# Edits to an 82-residue minibinder against RNA 2',3'-cyclic phosphodiesterase

The target is RNA 2',3'-cyclic phosphodiesterase from Nitrososphaerota.

Target sequence: MSGELIRCFVAIDVFTPEIVRTVTGLGRELEEAGLVGKVVDPESLHITLQFLGEIGKDLVERVKEELSRIEFRPFPIRLEGVGYFPGGGRINVVWIGVRDPSGELHRLQGEVSSRLGALGLRPDKEFRPHITFFRVKSVRNKPQVLEAITRRANFEVGELTVDRFKLKRSVLRPEGPLYSDLLVVRANRGEETSGPGLTG

Starting binder sequence: RYLIVENYIILLDKRVFIKNENGKIIAFAVLVFDKETEKYFILFAEQDEDDGGYFVQAFDLEGKQIEVDPADKLAYYALKNQ

All structures are computed, and every binding outcome is a prediction drawn from a modelled interface rather than a measurement.

## Round 1: D50I

Binder loop residue Asp50 hydrogen-bonds to target His130 and meets target Thr48 through packing and a backbone hydrogen bond. In the model, D50I appears to impair binding, so the starting design remains the template for editing.

Ile50 rests against His130 without the hydrogen bond. Neighbouring binder Asp51 gains bonds to target Thr48 and Thr132 but loses contacts that include its salt bridge to target Arg135. A hydrophobic side chain probably suits this polar site poorly.

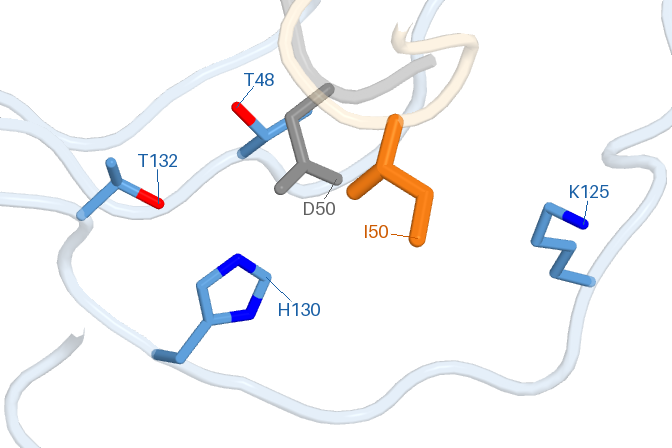
D50I, with the old side chain in gray, the new one in orange, and target Thr48, Lys125, His130 and Thr132 in blue. Only one of the repeated predictions is pictured each time, with dashes for its possible hydrogen bonds; the discussion ignores those that don't recur across predictions.

## Round 2: Q47E/Q65N

Binder Gln47, in strand 5, lies against target Phe51, while binder loop residue Gln65 touches target Ser138 and hydrogen-bonds to the Lys137 backbone. Provided Q47E/Q65N is present, the binder's hold is predicted to tighten, and both edits enter the template.

Glu47 keeps the Phe51 contact and adds a salt bridge to target Arg7. Asn65 retains only the Ser138 contact in this model. The new charge pair plausibly explains the gain, although neither edit is tested alone.

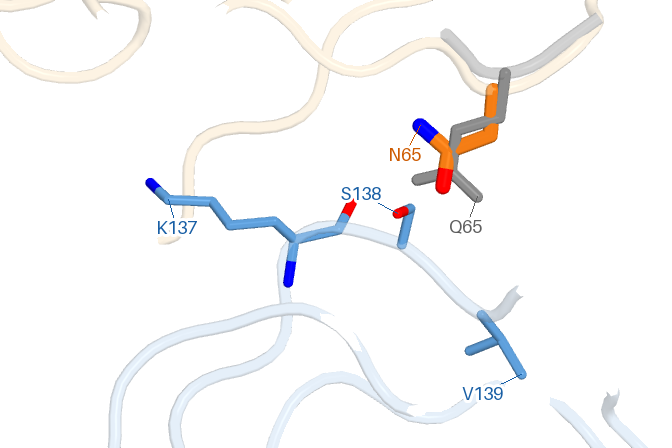
Q65N beside target Lys137, Ser138 and Val139.

## Round 3: K24H/D50I

Binder loop residue Lys24 sits near the similarly charged target Arg7. Binder Asp50 now hydrogen-bonds to target His130 and Thr132, with backbone bonds to His46 and Thr48. According to the prediction, the K24H/D50I variant binds far worse than the template and is dropped.

His24 touches target Gly53, while Ile50 loses the bonds to Thr48, His130 and Thr132. That loss probably contributes, as in round 1, but the share due to K24H is unresolved.

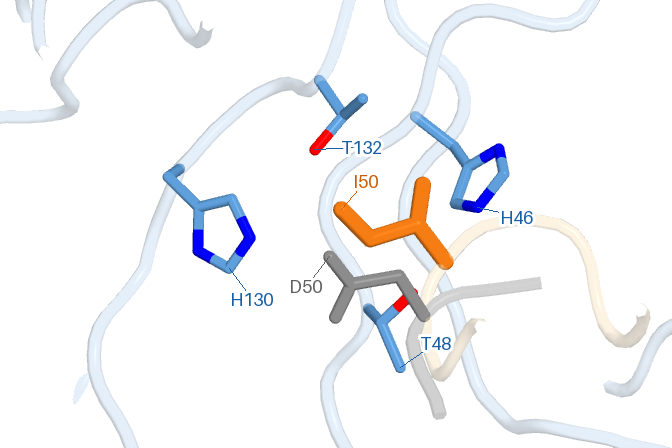
D50I among target His46, Thr48, His130 and Thr132.

## Round 4: D48R

Binder Asp48, in strand 5, forms a salt bridge with target Arg135. D48R appears to impair modelled binding severely and is not kept.

Arg48 places a positive charge beside Arg135, and binder Asp50 and Tyr54 lose hydrogen bonds to target His130 and Arg135, respectively. Replacing attraction with repulsion likely unsettles the surrounding interface.

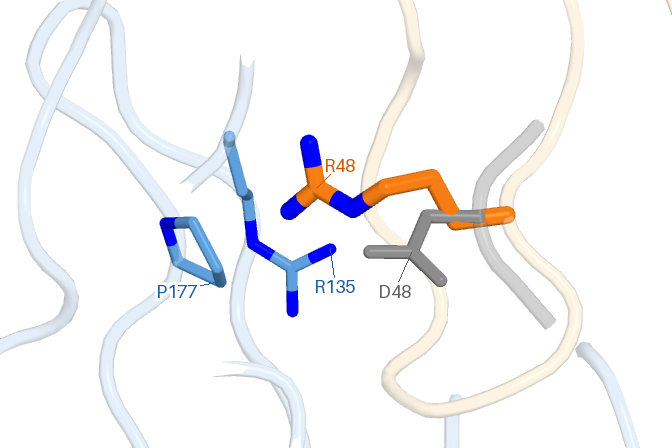
D48R with target Arg135 and Pro177.

## Round 5: K73F

Binder Lys73, in helix 1, rests on target Pro174, and their backbones share a hydrogen bond. With K73F present, the binder's hold is expected to loosen, so the template keeps lysine.

Phe73 contacts target Pro174 and Glu175, but the backbone bond disappears, as does that between binder Tyr54 and target Arg135. The added packing apparently fails to compensate.

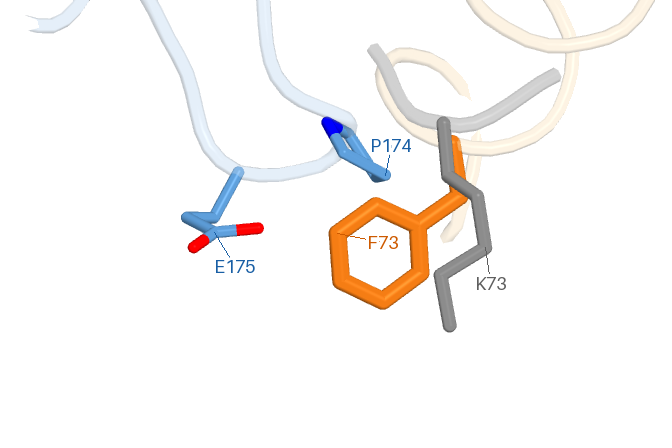
K73F beside target Pro174 and Glu175.

## Round 6: Y76F

Binder Tyr76, in helix 1, lies across target Leu172, Arg173 and Pro174. The Y76F variant is predicted to bind about as well as the template and is not adopted.

Phe76 makes the same contacts, suggesting that the ring does the packing and the hydroxyl adds little.

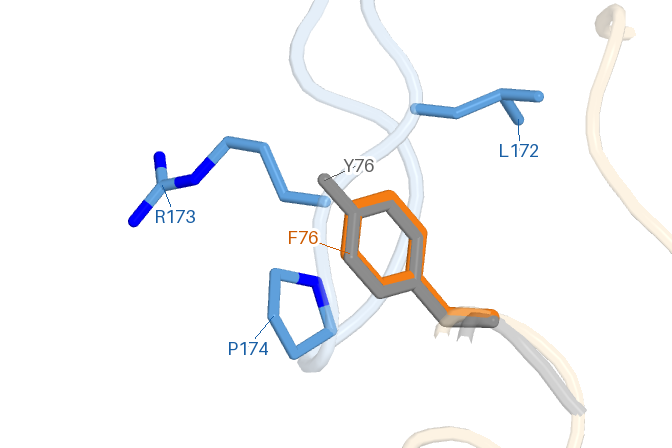
Y76F with target Leu172, Arg173 and Pro174.

## Round 7: D50S/L79R

Binder Asp50 bonds to target His46, Thr48, His130 and Thr132, while binder Leu79, in helix 1, grazes target Leu172. D50S/L79R appears to weaken predicted binding, and the template stands.

Ser50 keeps the backbone bonds but loses those to His130 and Thr132, perhaps because serine is shorter and uncharged. Arg79 contacts Leu172 and pairs with target Glu54, yet also approaches the positive target Arg7. Either edit could be responsible.

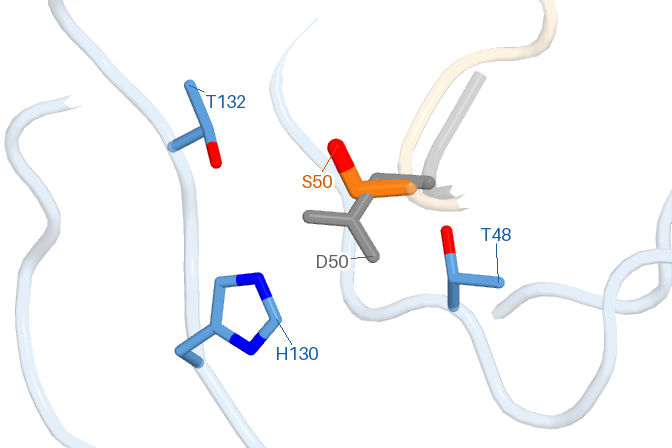
D50S near target Thr48, His130 and Thr132.

## Round 8: L79I

Binder Leu79 makes only glancing contact with target Leu172. Provided L79I is present, the computed hold stays about the same, and leucine is retained.

Ile79 is equally peripheral, which may explain the tolerance. Binder Tyr77 loses its contact with target Pro174 at no evident cost.

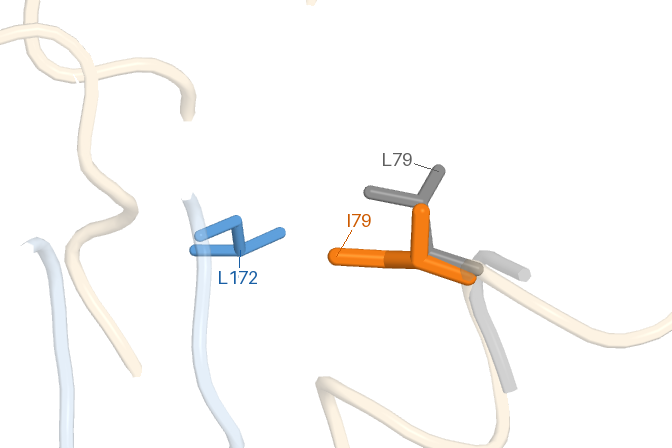
L79I near target Leu172.

## Round 9: D72I

Binder Asp72, in helix 1, forms salt bridges with target Lys38 and Lys137. According to the prediction, the D72I variant binds far worse than the template and is discarded.

Ile72 finds no stable partner. Binder Val56 and Gln57 also lose contacts with Lys137, and binder Lys73 loses its backbone bond to target Pro174. The carboxylate probably anchors this region to the target's lysines.

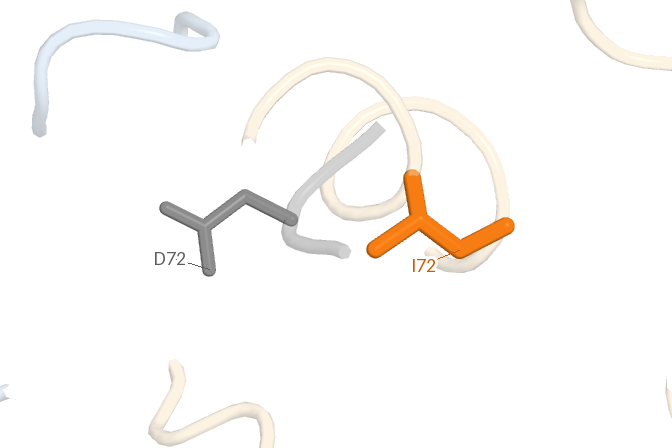
D72I with the old binder overlaid on the new pose and no target residue near enough to draw.

## Round 10: E47Y

Binder Glu47 pairs with target Arg7 and leans on target Phe51. In the model, E47Y appears to impair binding, so glutamate stays.

Tyr47 keeps the Phe51 contact but cannot form the salt bridge, and backbone bonds to target Arg135 and Lys137 also lapse. Although binder Lys24 gains a salt bridge to target Asp124, negative charge at position 47 seems more valuable than a ring.

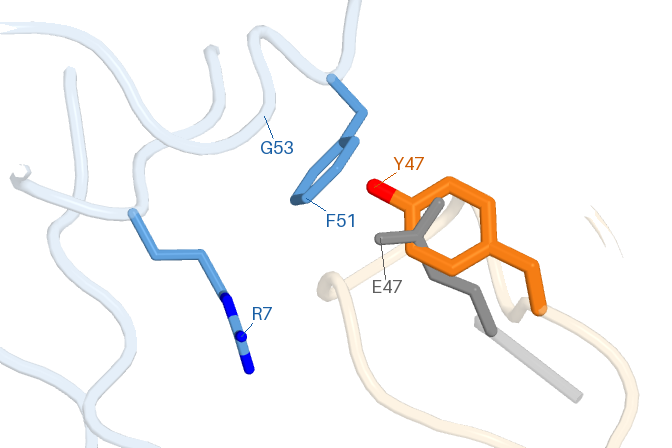
E47Y with target Arg7, Phe51 and Gly53.

## Round 11: Y54F

Binder Tyr54, in strand 6, contacts target Leu172 and makes a backbone hydrogen bond to target Arg135. With Y54F present, the binder's hold is expected to stay much the same, and the template is unchanged.

Phe54 preserves both interactions, so the hydroxyl seems dispensable.

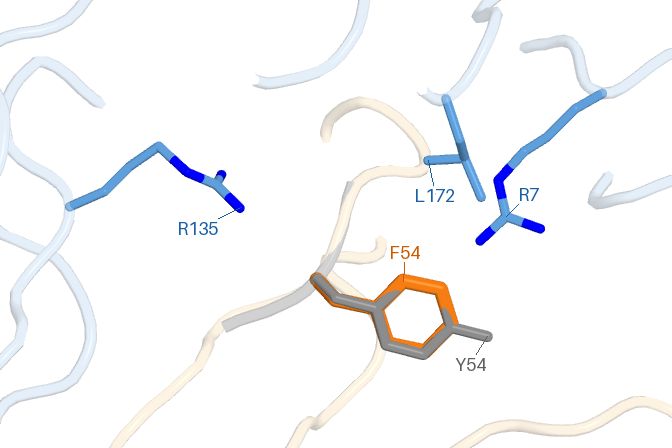
Y54F among target Arg7, Arg135 and Leu172.

## Round 12: F55N

Binder Phe55, in strand 6, sits against target Val93 and Arg135. The F55N variant is predicted to bind better than the template and replaces it.

Asn55 only brushes target Asn92, Val93 and Arg135. Binder Glu67 regains a hydrogen bond to target Ser138, while binder Tyr54 loses its bond to Arg135. Both shifts also occur in poorer variants, so the contacts do not explain the gain.

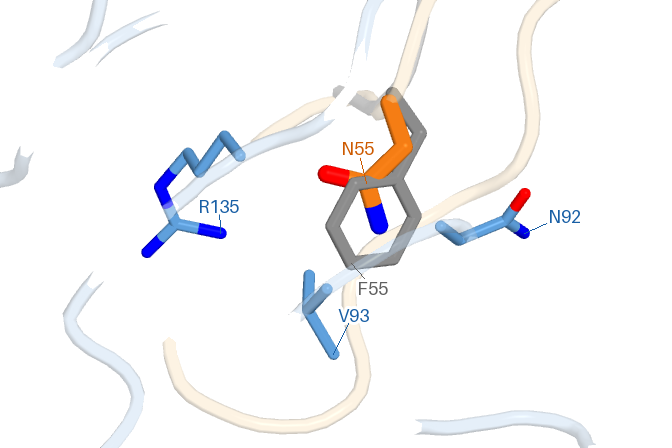
F55N beside target Asn92, Val93 and Arg135.

## Round 13: K24R

In the current template, binder Lys24 forms a salt bridge with target Asp124. K24R appears to improve predicted binding and is carried forward.

Arg24 keeps that bridge and also reaches target Gly53. Its longer side chain may provide enough extra packing to outweigh its proximity to the positive target Arg7.

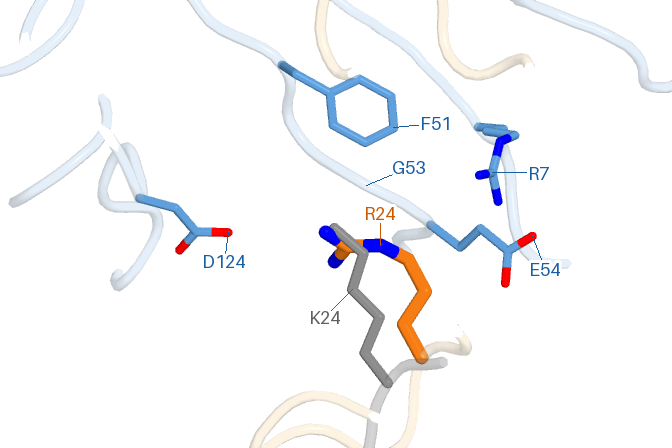
K24R with target Arg7, Phe51, Gly53, Glu54 and Asp124.

## Round 14: D50E/Y77I

Binder Asp50 has hydrogen bonds that include target His130 and Thr132, and binder Tyr77, in helix 1, touches target Pro174. Provided D50E/Y77I is present, the modelled hold loosens, and neither edit is kept.

Glu50 retains the charge and backbone bonds but loses the bonds to His130 and Thr132, suggesting that length matters. Ile77 makes no lasting contact, and binder Lys73 loses its backbone bond to Pro174. The two edits' effects cannot be separated.

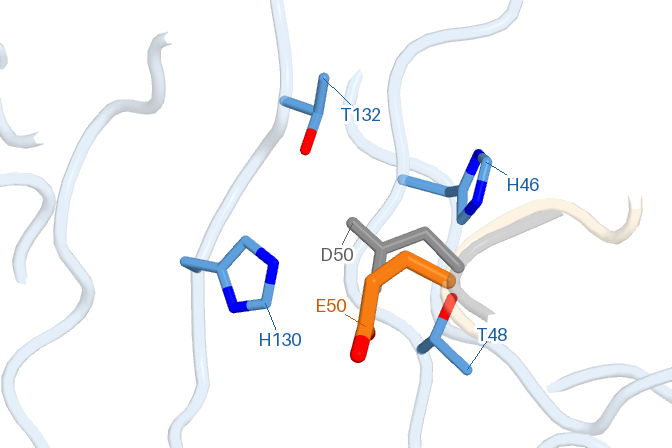
D50E among target His46, Thr48, His130 and Thr132.

## Round 15: Y54F

Binder Tyr54 now contacts only target Leu172. According to the prediction, the Y54F variant binds about as well as the updated template, which keeps tyrosine.

Phe54 still rests on Leu172, again suggesting that the ring suffices.

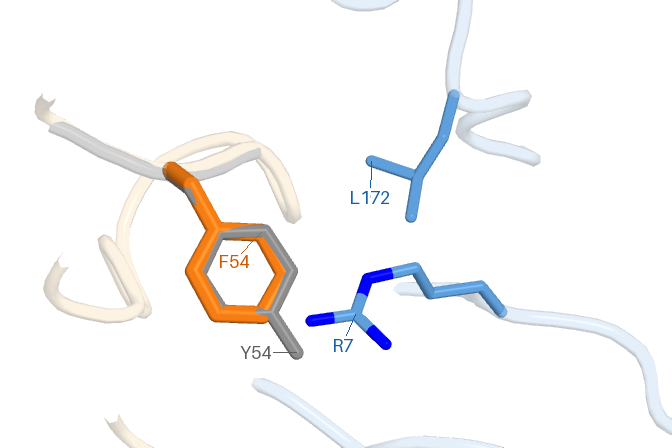
Y54F with target Arg7 and Leu172.

## Round 16: R24W/V56D

Binder Arg24 pairs with target Asp124, touches Gly53 and lies near Arg7. Binder Val56, in strand 6, makes a backbone hydrogen bond to target Lys137. R24W/V56D appears to impair computed binding severely, and the template stands.

Trp24 spreads over target Phe51, Leu52 and Gly53 but gives up the salt bridge, while Asp56 keeps its backbone bond and adds a bridge to Lys137. The lost Asp124 pairing or aspartate's low strand propensity could outweigh these gains, but neither edit is isolated.

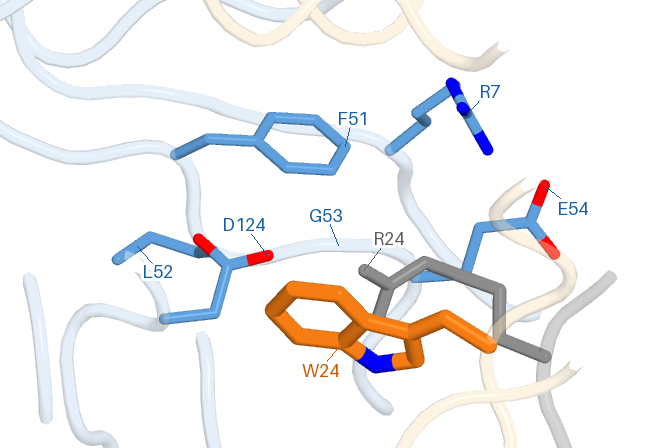
R24W with target Arg7, Phe51, Leu52, Gly53, Glu54 and Asp124.

## Final design and target preferences

The best design carries K24R/Q47E/F55N/Q65N. It is predicted to bind far better than the start, with a confidently modelled interface.

Final binder sequence: RYLIVENYIILLDKRVFIKNENGRIIAFAVLVFDKETEKYFILFAEEDEDDGGYNVQAFDLEGKNIEVDPADKLAYYALKNQ

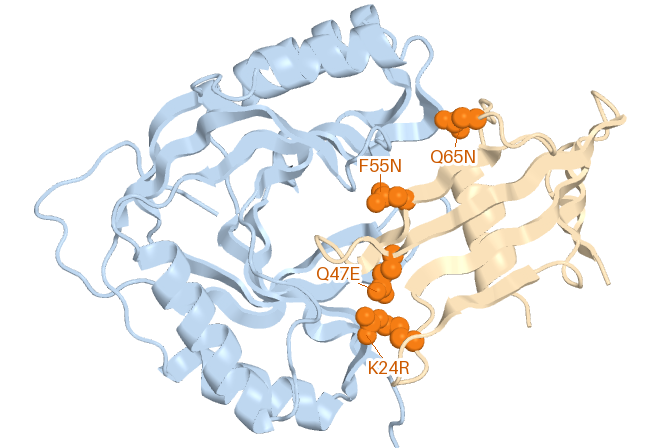
The final complex, with the target in pale blue, the binder in pale orange and side chains that differ from the start as orange spheres.

The predictions favor acidic binder residues facing the target's basic ones. Single edits support Glu47 against target Arg7, Asp48 against target Arg135, and Asp72 against target Lys38 and Lys137. Binder Glu46, Asp51 and Glu67 form further, untested salt bridges to target Arg90, Arg135 and Arg140, respectively. At binder position 50, only aspartate among the residues tried hydrogen-bonds to target His130 and Thr132.

Elsewhere on the binder, the predictions favor arginine over lysine at 24, opposite target Asp124, and asparagine over phenylalanine at 55. Tyrosine or phenylalanine serves at 54 and 76, against the target's Leu172 to Pro174 stretch, and leucine or isoleucine serves at 79.

The models argue against reversing the charge at binder position 48, placing isoleucine at 50 or 72, and trading polar contacts for aromatic packing at 47 or 73.